# A nanobody against a putative Pseudomonas prophage integrase

Target, putative prophage CPS-53 integrase (possibly a single domain): MPIDPAPAFRRKLSDAFLRTVSEPGKYADGEVPGLYLQVQASLKPHKPASKYWRMKYRLHGKENVYAIGRYPDIGLKDARELARAARRDVANHTAPPKDETGQTSGSVTQ

Starting nanobody: QVQLVESGGGLVQVGGSLRLSCVVSGSSLSRLPQGWYRQAPGKRREMVADISTGGTITYAGSVKGRFTISRDNAKKTSYLQMNNVKPEDTGVYYCRLKTPFTYWGQGTQVTVSS

The predicted pose of the binder on its target:
Amino acid sequence: MPIDPAPAFRRKLSDAFLRTVSEPGKYADGEVPGLYLQVQASLKPHKPASKYWRMKYRLHGKENVYAIGRYPDIGLKDARELARAARRDVANHTAPPKDETGQTSGSVTQ
Amino acid sequence: QVQLVESGGGLVQVGGSLRLSCVVSGSSLSRLPQGWYRQAPGKRREMVADISTGGTITYAGSVKGRFTISRDNAKKTSYLQMNNVKPEDTGVYYCRLKTPFTYWGQGTQVTVSS
């Protein structure tokens, strides 16, 4: 049985990488689960690629994508903070209802 | 859980001013991407003003220069300042919050009369 190669060493996204990346694709943050930068080629010649922060998440077993905003309007640190907050909102949306005392009987995914 | 509550609607005379508020509860987002939309009878709901997460503000052409959107992230509140109102501004005004989910308030009626 071939053994899957060890995961390639993956640095977390950095400001230098974000500034220079031009190859279209999805680049995982590596720190916040589901957060990635989507790079899209410009349809106009000689215009730089467009870069968007997005966050994958699952809701009721189905994968969804939340659009956070455009790089560089939203930098790396802010994208991570917003993604973490959005992940908490997703968790609260799927959690059992709770009263104002914070009594929640269901499990919460981290 | 997430709830949006609009307030400040009502009757206003042509040329007058009115300030709408939208308070968001139940969201952990620290910068709330909020928008204001309106719907007049017989028309589609249209965007009036929007503040992105990054703070970029966009207005519909019909209200530019007369309406001002602002946001108080500590109070989780957005405001729509409506100045020099016109009869065509009459309609139900809705607050919208964009998280992984889209939330709408119940709407607040604005009626411009002469």
């Amino acid at each position: 049985m071939p053994i899957d190669p060890a995961p390639a060493f993956r640095r977390k996204l950095s400001d230098a990488f974000l500034r220079t990346v031009s190859e279209p694709g999805k680049y995982a943050d590596g720190e916040v689960p589901g957060l990635y930068l989507q790079v899209q080629a410009s349809l106009k010649p000689h215009k730089p690629a467009s870069k968007y922060w997005r966050m994958k998440y699952r809701l009721h077993g189905k994968e969804n994508v939340y659009a956070i905003g455009r790089y560089p309007d939203i930098g790396l640190k802010d994208a991570r903070e917003l993604a973490r907050a959005a992940r908490r909102d997703v968790a609260n949306h799927t959690a059992p209802p709770k009263d104002e005392t914070g009594q929640t009987s269901g499990s919460v995914t981290q | 859980q997430v709830q949006l509550v609009e307030s400040g609607g009502g009757l206003v005379q042509v040329g007058g001013s009115l300030r709408l508020s939208c308070v968001v509860s139940g969201s952990s987002l620290s910068r709330l991407p909020q928008g204001w939309y309106r719907q007049a009878p017989g028309k589609r709901r249209e965007m009036v003003a929007d503040i992105s997460t990054g703070g970029t503000i966009t207005y519909a052409g019909s209200v530019k220069g007369r309406f001002t959107i602002s946001r108080d992230n500590a109070k989780k509140t957005s405001y729509l300042q409506m100045n020099n109102v016109k009869p065509e501004d009459t309609g139900v005004y809705y607050c919208r919050l964009k998280t992984p989910f889209t939330y709408w308030g119940q709407g607040t009626q604005v009626t411009v009369s002469s």

The site combined a helical stretch of the target, D78 to H93, with strand residues Y57, L59, Y66 and I68 and nearby loops. The nanobody's CDR1 met target D78 and A85, its CDR2 met I74 and L82, and its CDR3 lay between helix and strands.

All structures and outcomes here are computed predictions, untested by experiment. Numbering is sequential along each chain, not by an antibody scheme. Mutations were always in the nanobody, and "the parent sequence" means the best design at that point.

## Trial 1: Y103R

The model suggested that Y103R, in CDR3, loosened binding relative to the starting sequence. Tyrosine had only grazed target H93, and the arginine variant could not be placed reliably, leaving the cause unclear.

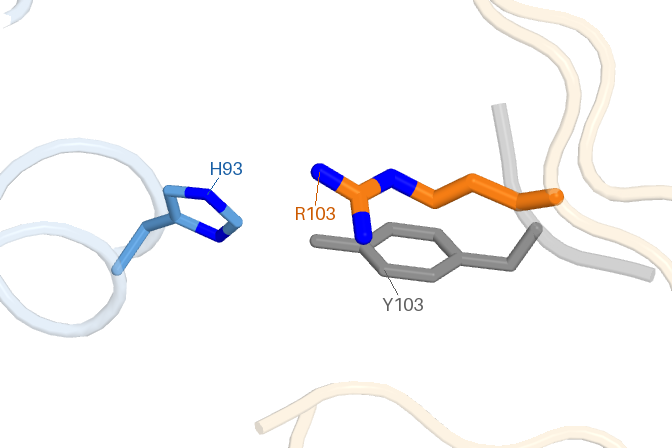
Y103R on the earlier pose near target H93, with the old side chain gray, the new one orange and target residues blue. The close-ups each come from a single predicted structure, whose polar contacts are dashed; the text follows the consensus of the predictions, so the two can differ.

## Trial 2: G54P and P100S

With G54P in CDR2 and P100S in CDR3, the target was predicted to be bound less well. G54 had brushed target I74, while P100 had nestled against Y57, Y66, A86 and V90. No dependable pose emerged. Polar serine may have suited that hydrophobic pocket poorly, or proline may have strained CDR2.

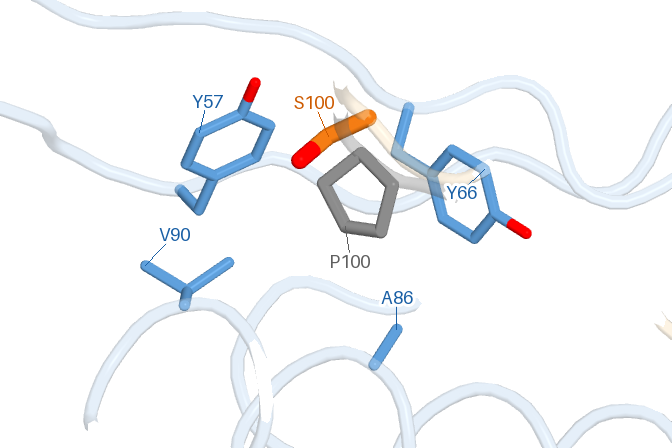
P100S on the earlier pose, with target Y57, Y66, A86 and V90.

## Trial 3: S28N and F101L

Introducing S28N in CDR1 and F101L in CDR3 decreased predicted affinity. S28 had hydrogen-bonded to the backbone of target A85, and F101 had rested against L59, V90 and H93. The variant's placement was uncertain, and either change could have been responsible.

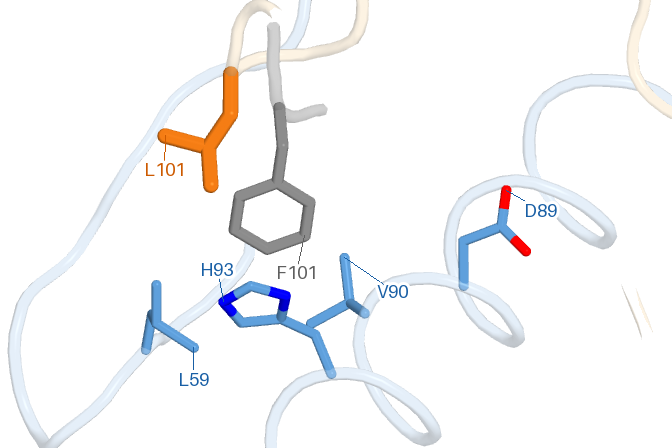
F101L on the earlier pose, with target L59, D89, V90 and H93.

## Trial 4: T99V and P100V

In predicted binding, the CDR3 pair T99V and P100V was an improvement and became the parent sequence. The pose shifted, and V99 pressed against target D89, which threonine had only skimmed. V100 kept proline's pocket contacts and added a backbone hydrogen bond to D89, plausibly because valine has the amide hydrogen that proline lacks.

Nanobody F101 also gained a backbone bond to D89 while losing V90, and Y103 settled against target H93. The two mutations shared the credit.

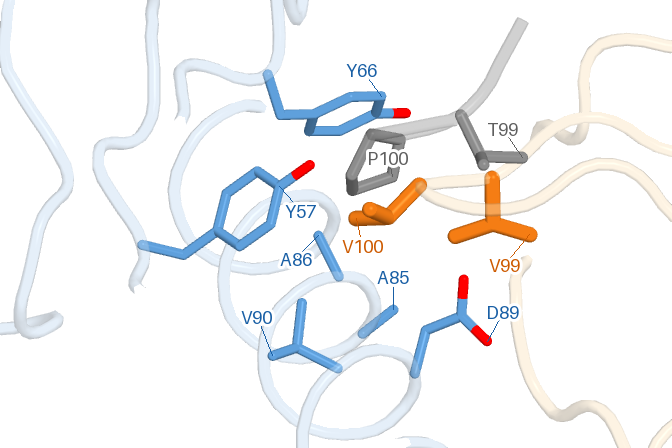
T99V and P100V, with target Y57, Y66, A85, A86, D89 and V90.

## Trial 5: S28E

The modeled complex suggested that S28E tightened binding, and it was carried forward. Serine had by now been hydrogen-bonding to target R88, whereas glutamate held no consistent contact. The contacts did not explain the gain.

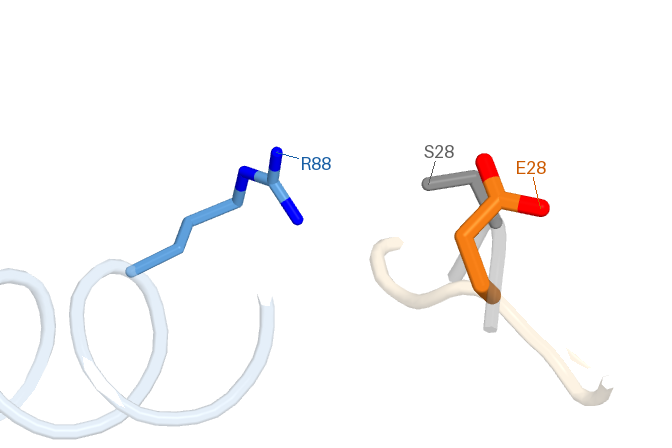
S28E, with target R88.

## Trial 6: T53I and F101H

Following T53I in CDR2 and F101H, predicted binding was weaker than the parent's. In a shifted pose, I53 traded target I74 for I68 and L82. H101 kept H93 and hydrogen-bonded to D89 but lost L59, while nanobody V100 lost its packing against D89. The new polar bond may not have repaid the lost hydrophobic contact, though T53I could also have contributed.

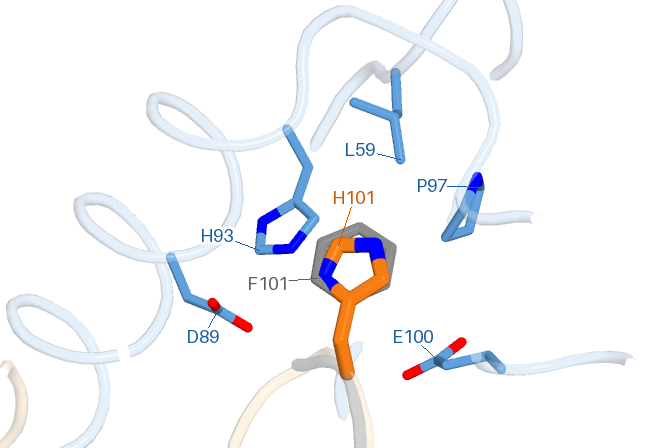
F101H, with the old binder laid onto the new pose beside target L59, D89, H93, P97 and E100.

## Trial 7: F101Y

Introducing F101Y sharply decreased predicted affinity. Phenylalanine had lain against target L59, D89 and H93, but with tyrosine the model found no convincing arrangement. Since only a hydroxyl was added, the spot was probably too tight or too nonpolar for it.

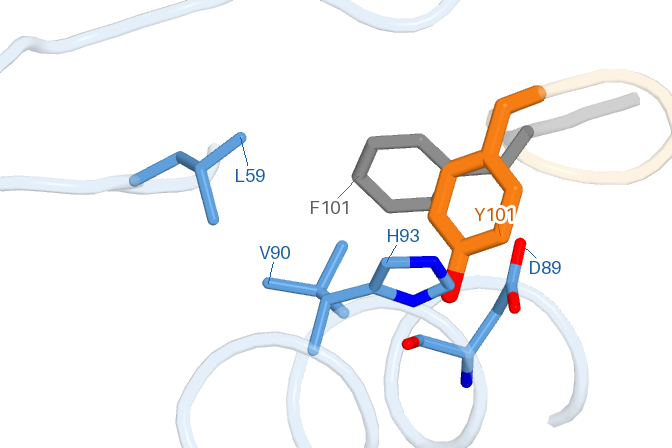
F101Y on the earlier pose, with target L59, D89, V90 and H93.

## Trial 8: V100W

For predicted binding, V100W was a large step backward. Valine had fitted among target Y57, Y66, A86, D89 and V90. The variant had no reliable pose, likely because the indole ring was too big for this pocket.

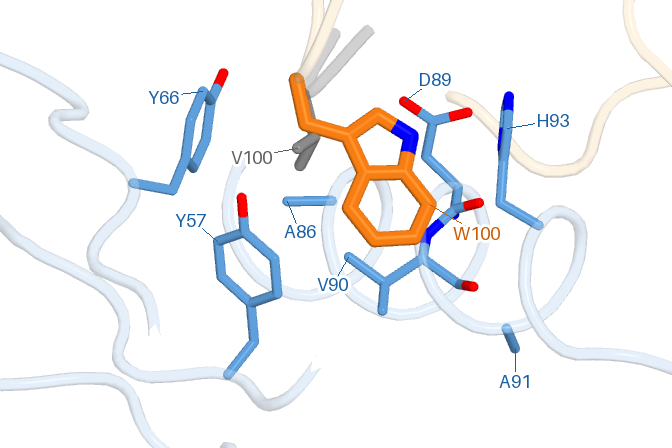
V100W on the earlier pose, with target Y57, Y66, A86, D89, V90, A91 and H93.

## Trial 9: V100P and Y103S

The model suggested that V100P with Y103S loosened binding. Proline still filled the pocket, but the backbone bonds from positions 100 and 101 to target D89 disappeared. Serine lost Y103's hydrogen bond to D89 and its contact with H93.

As the pose shifted, nanobody L29 gained target E81, L82 and A85, while R31 lost packing with D78 and V99 with D89. Both mutations plausibly weakened the hold on D89.

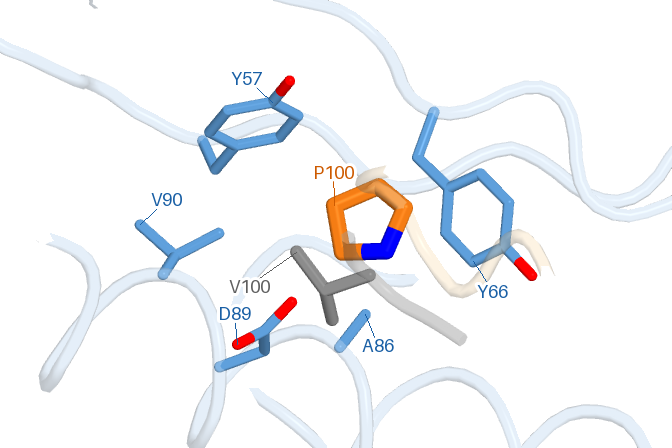
V100P, with the old binder laid onto the new pose beside target Y57, Y66, A86, D89 and V90.

## Trial 10: Y103F

After Y103F, the target was expected to be bound less well than by the parent sequence. The ring stayed against target D89 but lost the hydrogen bond and the H93 contact. Nanobody R31 gained a bond to the target's D73 backbone and F101 regained V90, apparently without compensating. Here the hydroxyl seemed useful.

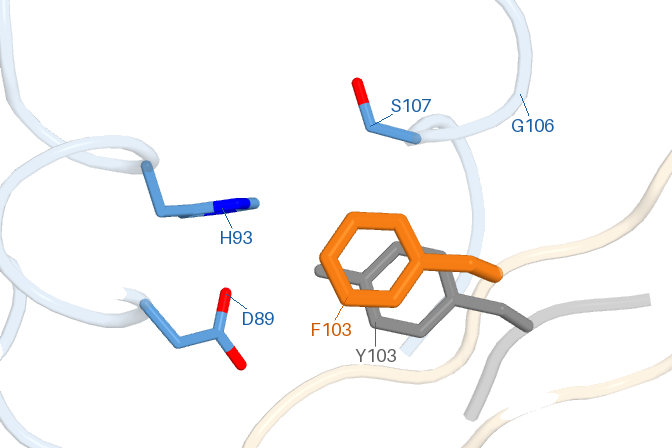
Y103F, with target D89, H93, G106 and S107.

## Trial 11: F101Y and Y103K

Introducing F101Y and Y103K greatly reduced predicted affinity. Both original rings had contacted target D89 and H93, and the variant could not be positioned with confidence. F101Y alone had been very costly, so lysine's share was unknown.

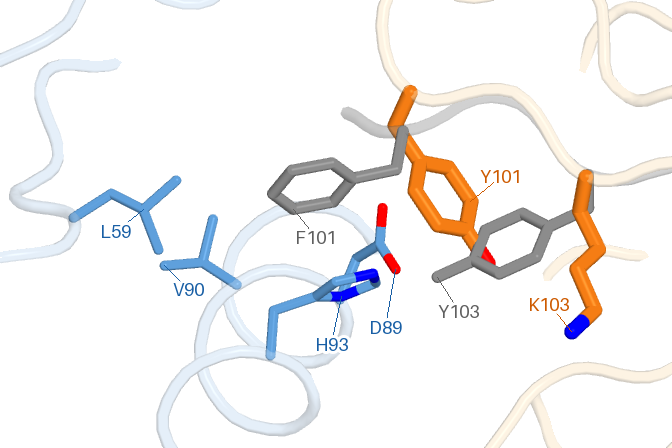
F101Y and Y103K on the earlier pose, with target L59, D89, V90 and H93.

## Trial 12: R31L

In modeled binding, R31L in CDR1 was an advance and joined the parent sequence. Arginine had formed a salt bridge with target D78. Leucine gave that up but lay against D78, E81 and L82. Covering L82 and the aliphatic parts of the acidic side chains was probably worth more than the ion pair.

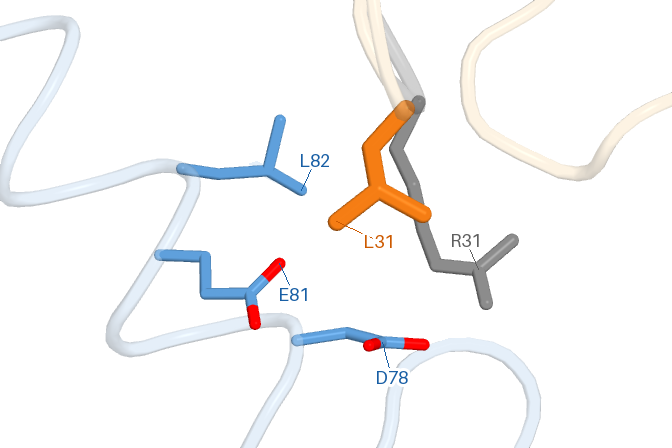
R31L, with the old binder laid onto the new pose beside target D78, E81 and L82.

## Trial 13: V99I and F101Y

The model suggested that V99I with F101Y loosened binding considerably. V99 had sat against target A85 and D89, and F101 against L59, D89 and H93. No trustworthy pose remained. The tyrosine could account for this, so little was learned about isoleucine.

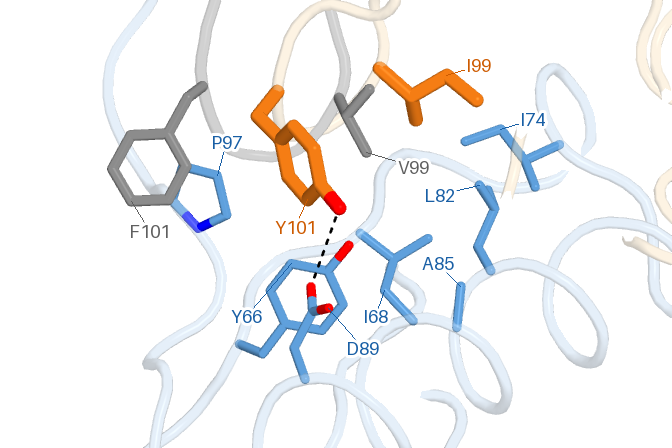
V99I and F101Y, with target Y66, I68, I74, L82, A85, D89 and P97.

## Trial 14: V100A and F101D

Following V100A and F101D, predicted binding was far weaker, and the pose was unresolved. Alanine would underfill the pocket by target Y57 and Y66, while aspartate would replace a ring with a negative charge beside target D89. Either might have sufficed.

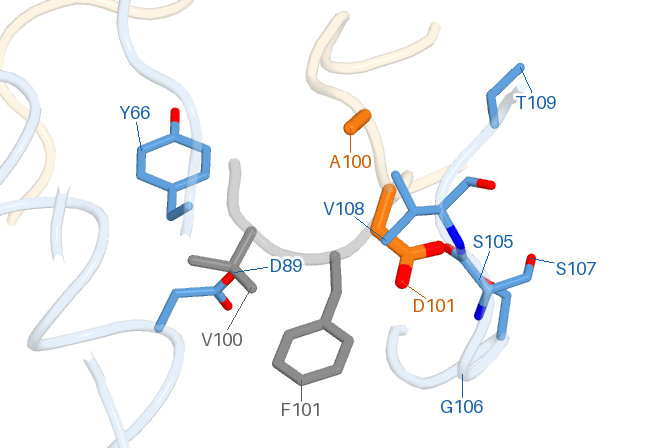
V100A and F101D on the earlier pose, with target Y66, D89 and S105 to T109.

## Trial 15: S30K, L32N and P33E

Introducing S30K, L32N and P33E into CDR1 increased predicted affinity, and all were kept. Where serine had made no lasting contact, K30 formed a salt bridge with target E81. N32 exchanged leucine's packing against L82 for glancing contact with Y66, L82 and A85. Position 33 stayed unengaged.

Nanobody E28 now reached target A85, and V99 gained A86 and a backbone bond to Y66, though Y103 lost its packing against H93. Both the ion pair and a reseated loop may have helped, but no mutation was tested alone.

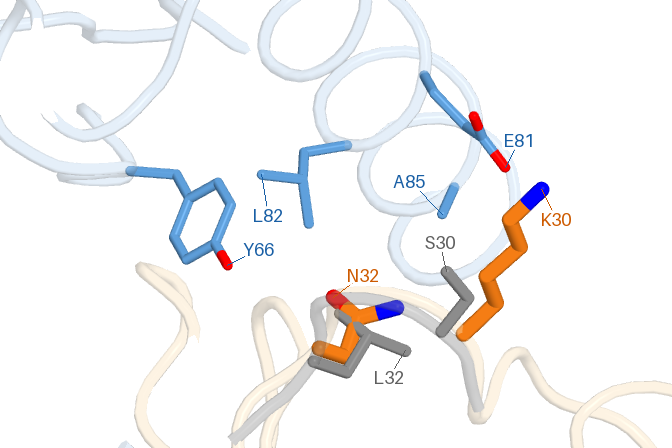
S30K and L32N, with target Y66, E81, L82 and A85.

## Trial 16: V100Y

For predicted binding, V100Y was a major setback. Valine's fit among target Y57, Y66, A86, D89 and V90 gave way to an uncertain pose. As with tryptophan, the ring was probably too bulky.

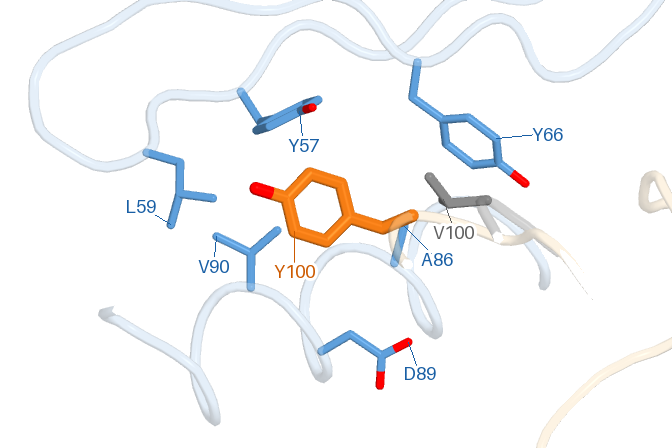
V100Y, with target Y57, L59, Y66, A86, D89 and V90.

## Trial 17: N32E

The modeled complex suggested that N32E loosened binding. Glutamate leaned on target L82 more firmly than asparagine had, but nanobody E28 lost target A85, T53 lost I74, and V99 lost its backbone bond to Y66. Leucine here had also engaged L82 without that bond, so a smaller residue may let neighboring loops seat better.

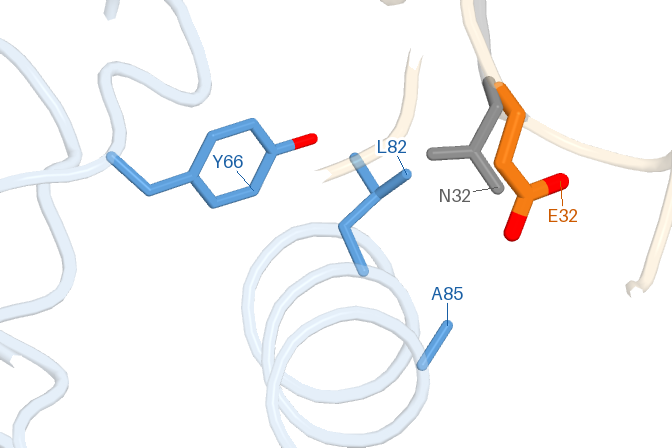
N32E, with target Y66, L82 and A85.

## Trial 18: E28S

Following E28S, the target was predicted to be bound about as well as by the parent sequence, which was retained. Glutamate by now touched target A85 and formed a salt bridge with R88, while serine hydrogen-bonded to R88. Either seemed adequate in this background.

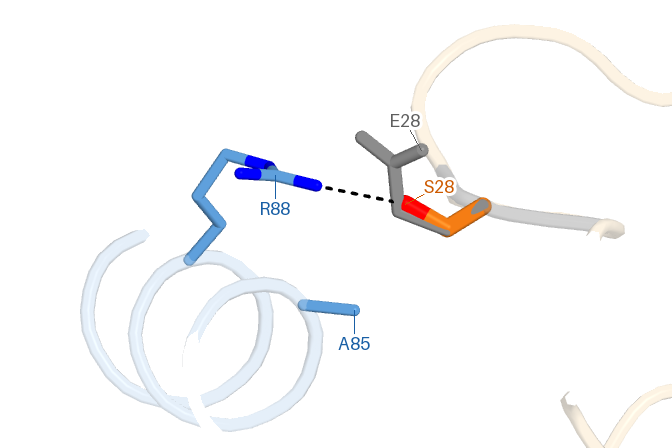
E28S, with target A85 and R88.

## What the predictions favor

The best design came from trial 15 and carried S28E, S30K, R31L, L32N, P33E, T99V and P100V. It was predicted to bind far better than the start, with a confidently modeled interface.

Final nanobody: QVQLVESGGGLVQVGGSLRLSCVVSGSELKLNEQGWYRQAPGKRREMVADISTGGTITYAGSVKGRFTISRDNAKKTSYLQMNNVKPEDTGVYYCRLKVVFTYWGQGTQVTVSS

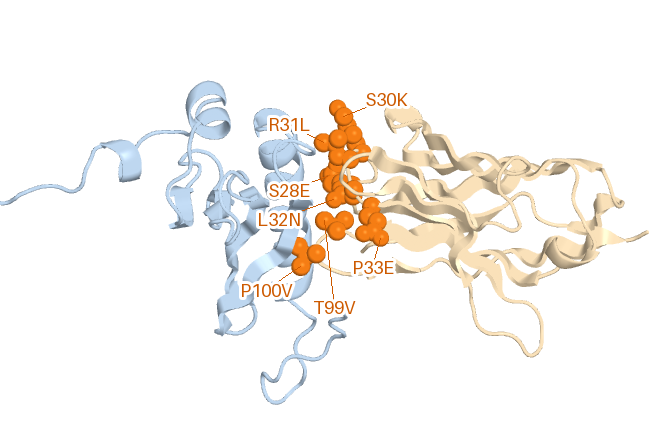
The final complex, with the target pale blue, the binder pale orange and side chains that differ from the start as orange spheres.

The predictions favored a CDR3 built around target D89, with backbone hydrogen bonds from nanobody positions 100 and 101 and a further bond from Y103. Position 100 needed a compact hydrophobic residue with a free amide, such as valine, for the pocket lined by target Y57, Y66, A86 and V90. Position 101 suited phenylalanine, against target L59, V90, H93 and V108. V99 added packing and a backbone bond to target Y66.

In CDR1, the predictions favored leucine at 31 over target L82 and, less certainly, lysine at 30 opposite E81. Glutamate or serine at 28 could serve target R88, and T53 in CDR2 covered I74 and L82. The changes to avoid were large aromatics at 100, tyrosine at 101, loss of the tyrosine at 103 and glutamate at 32.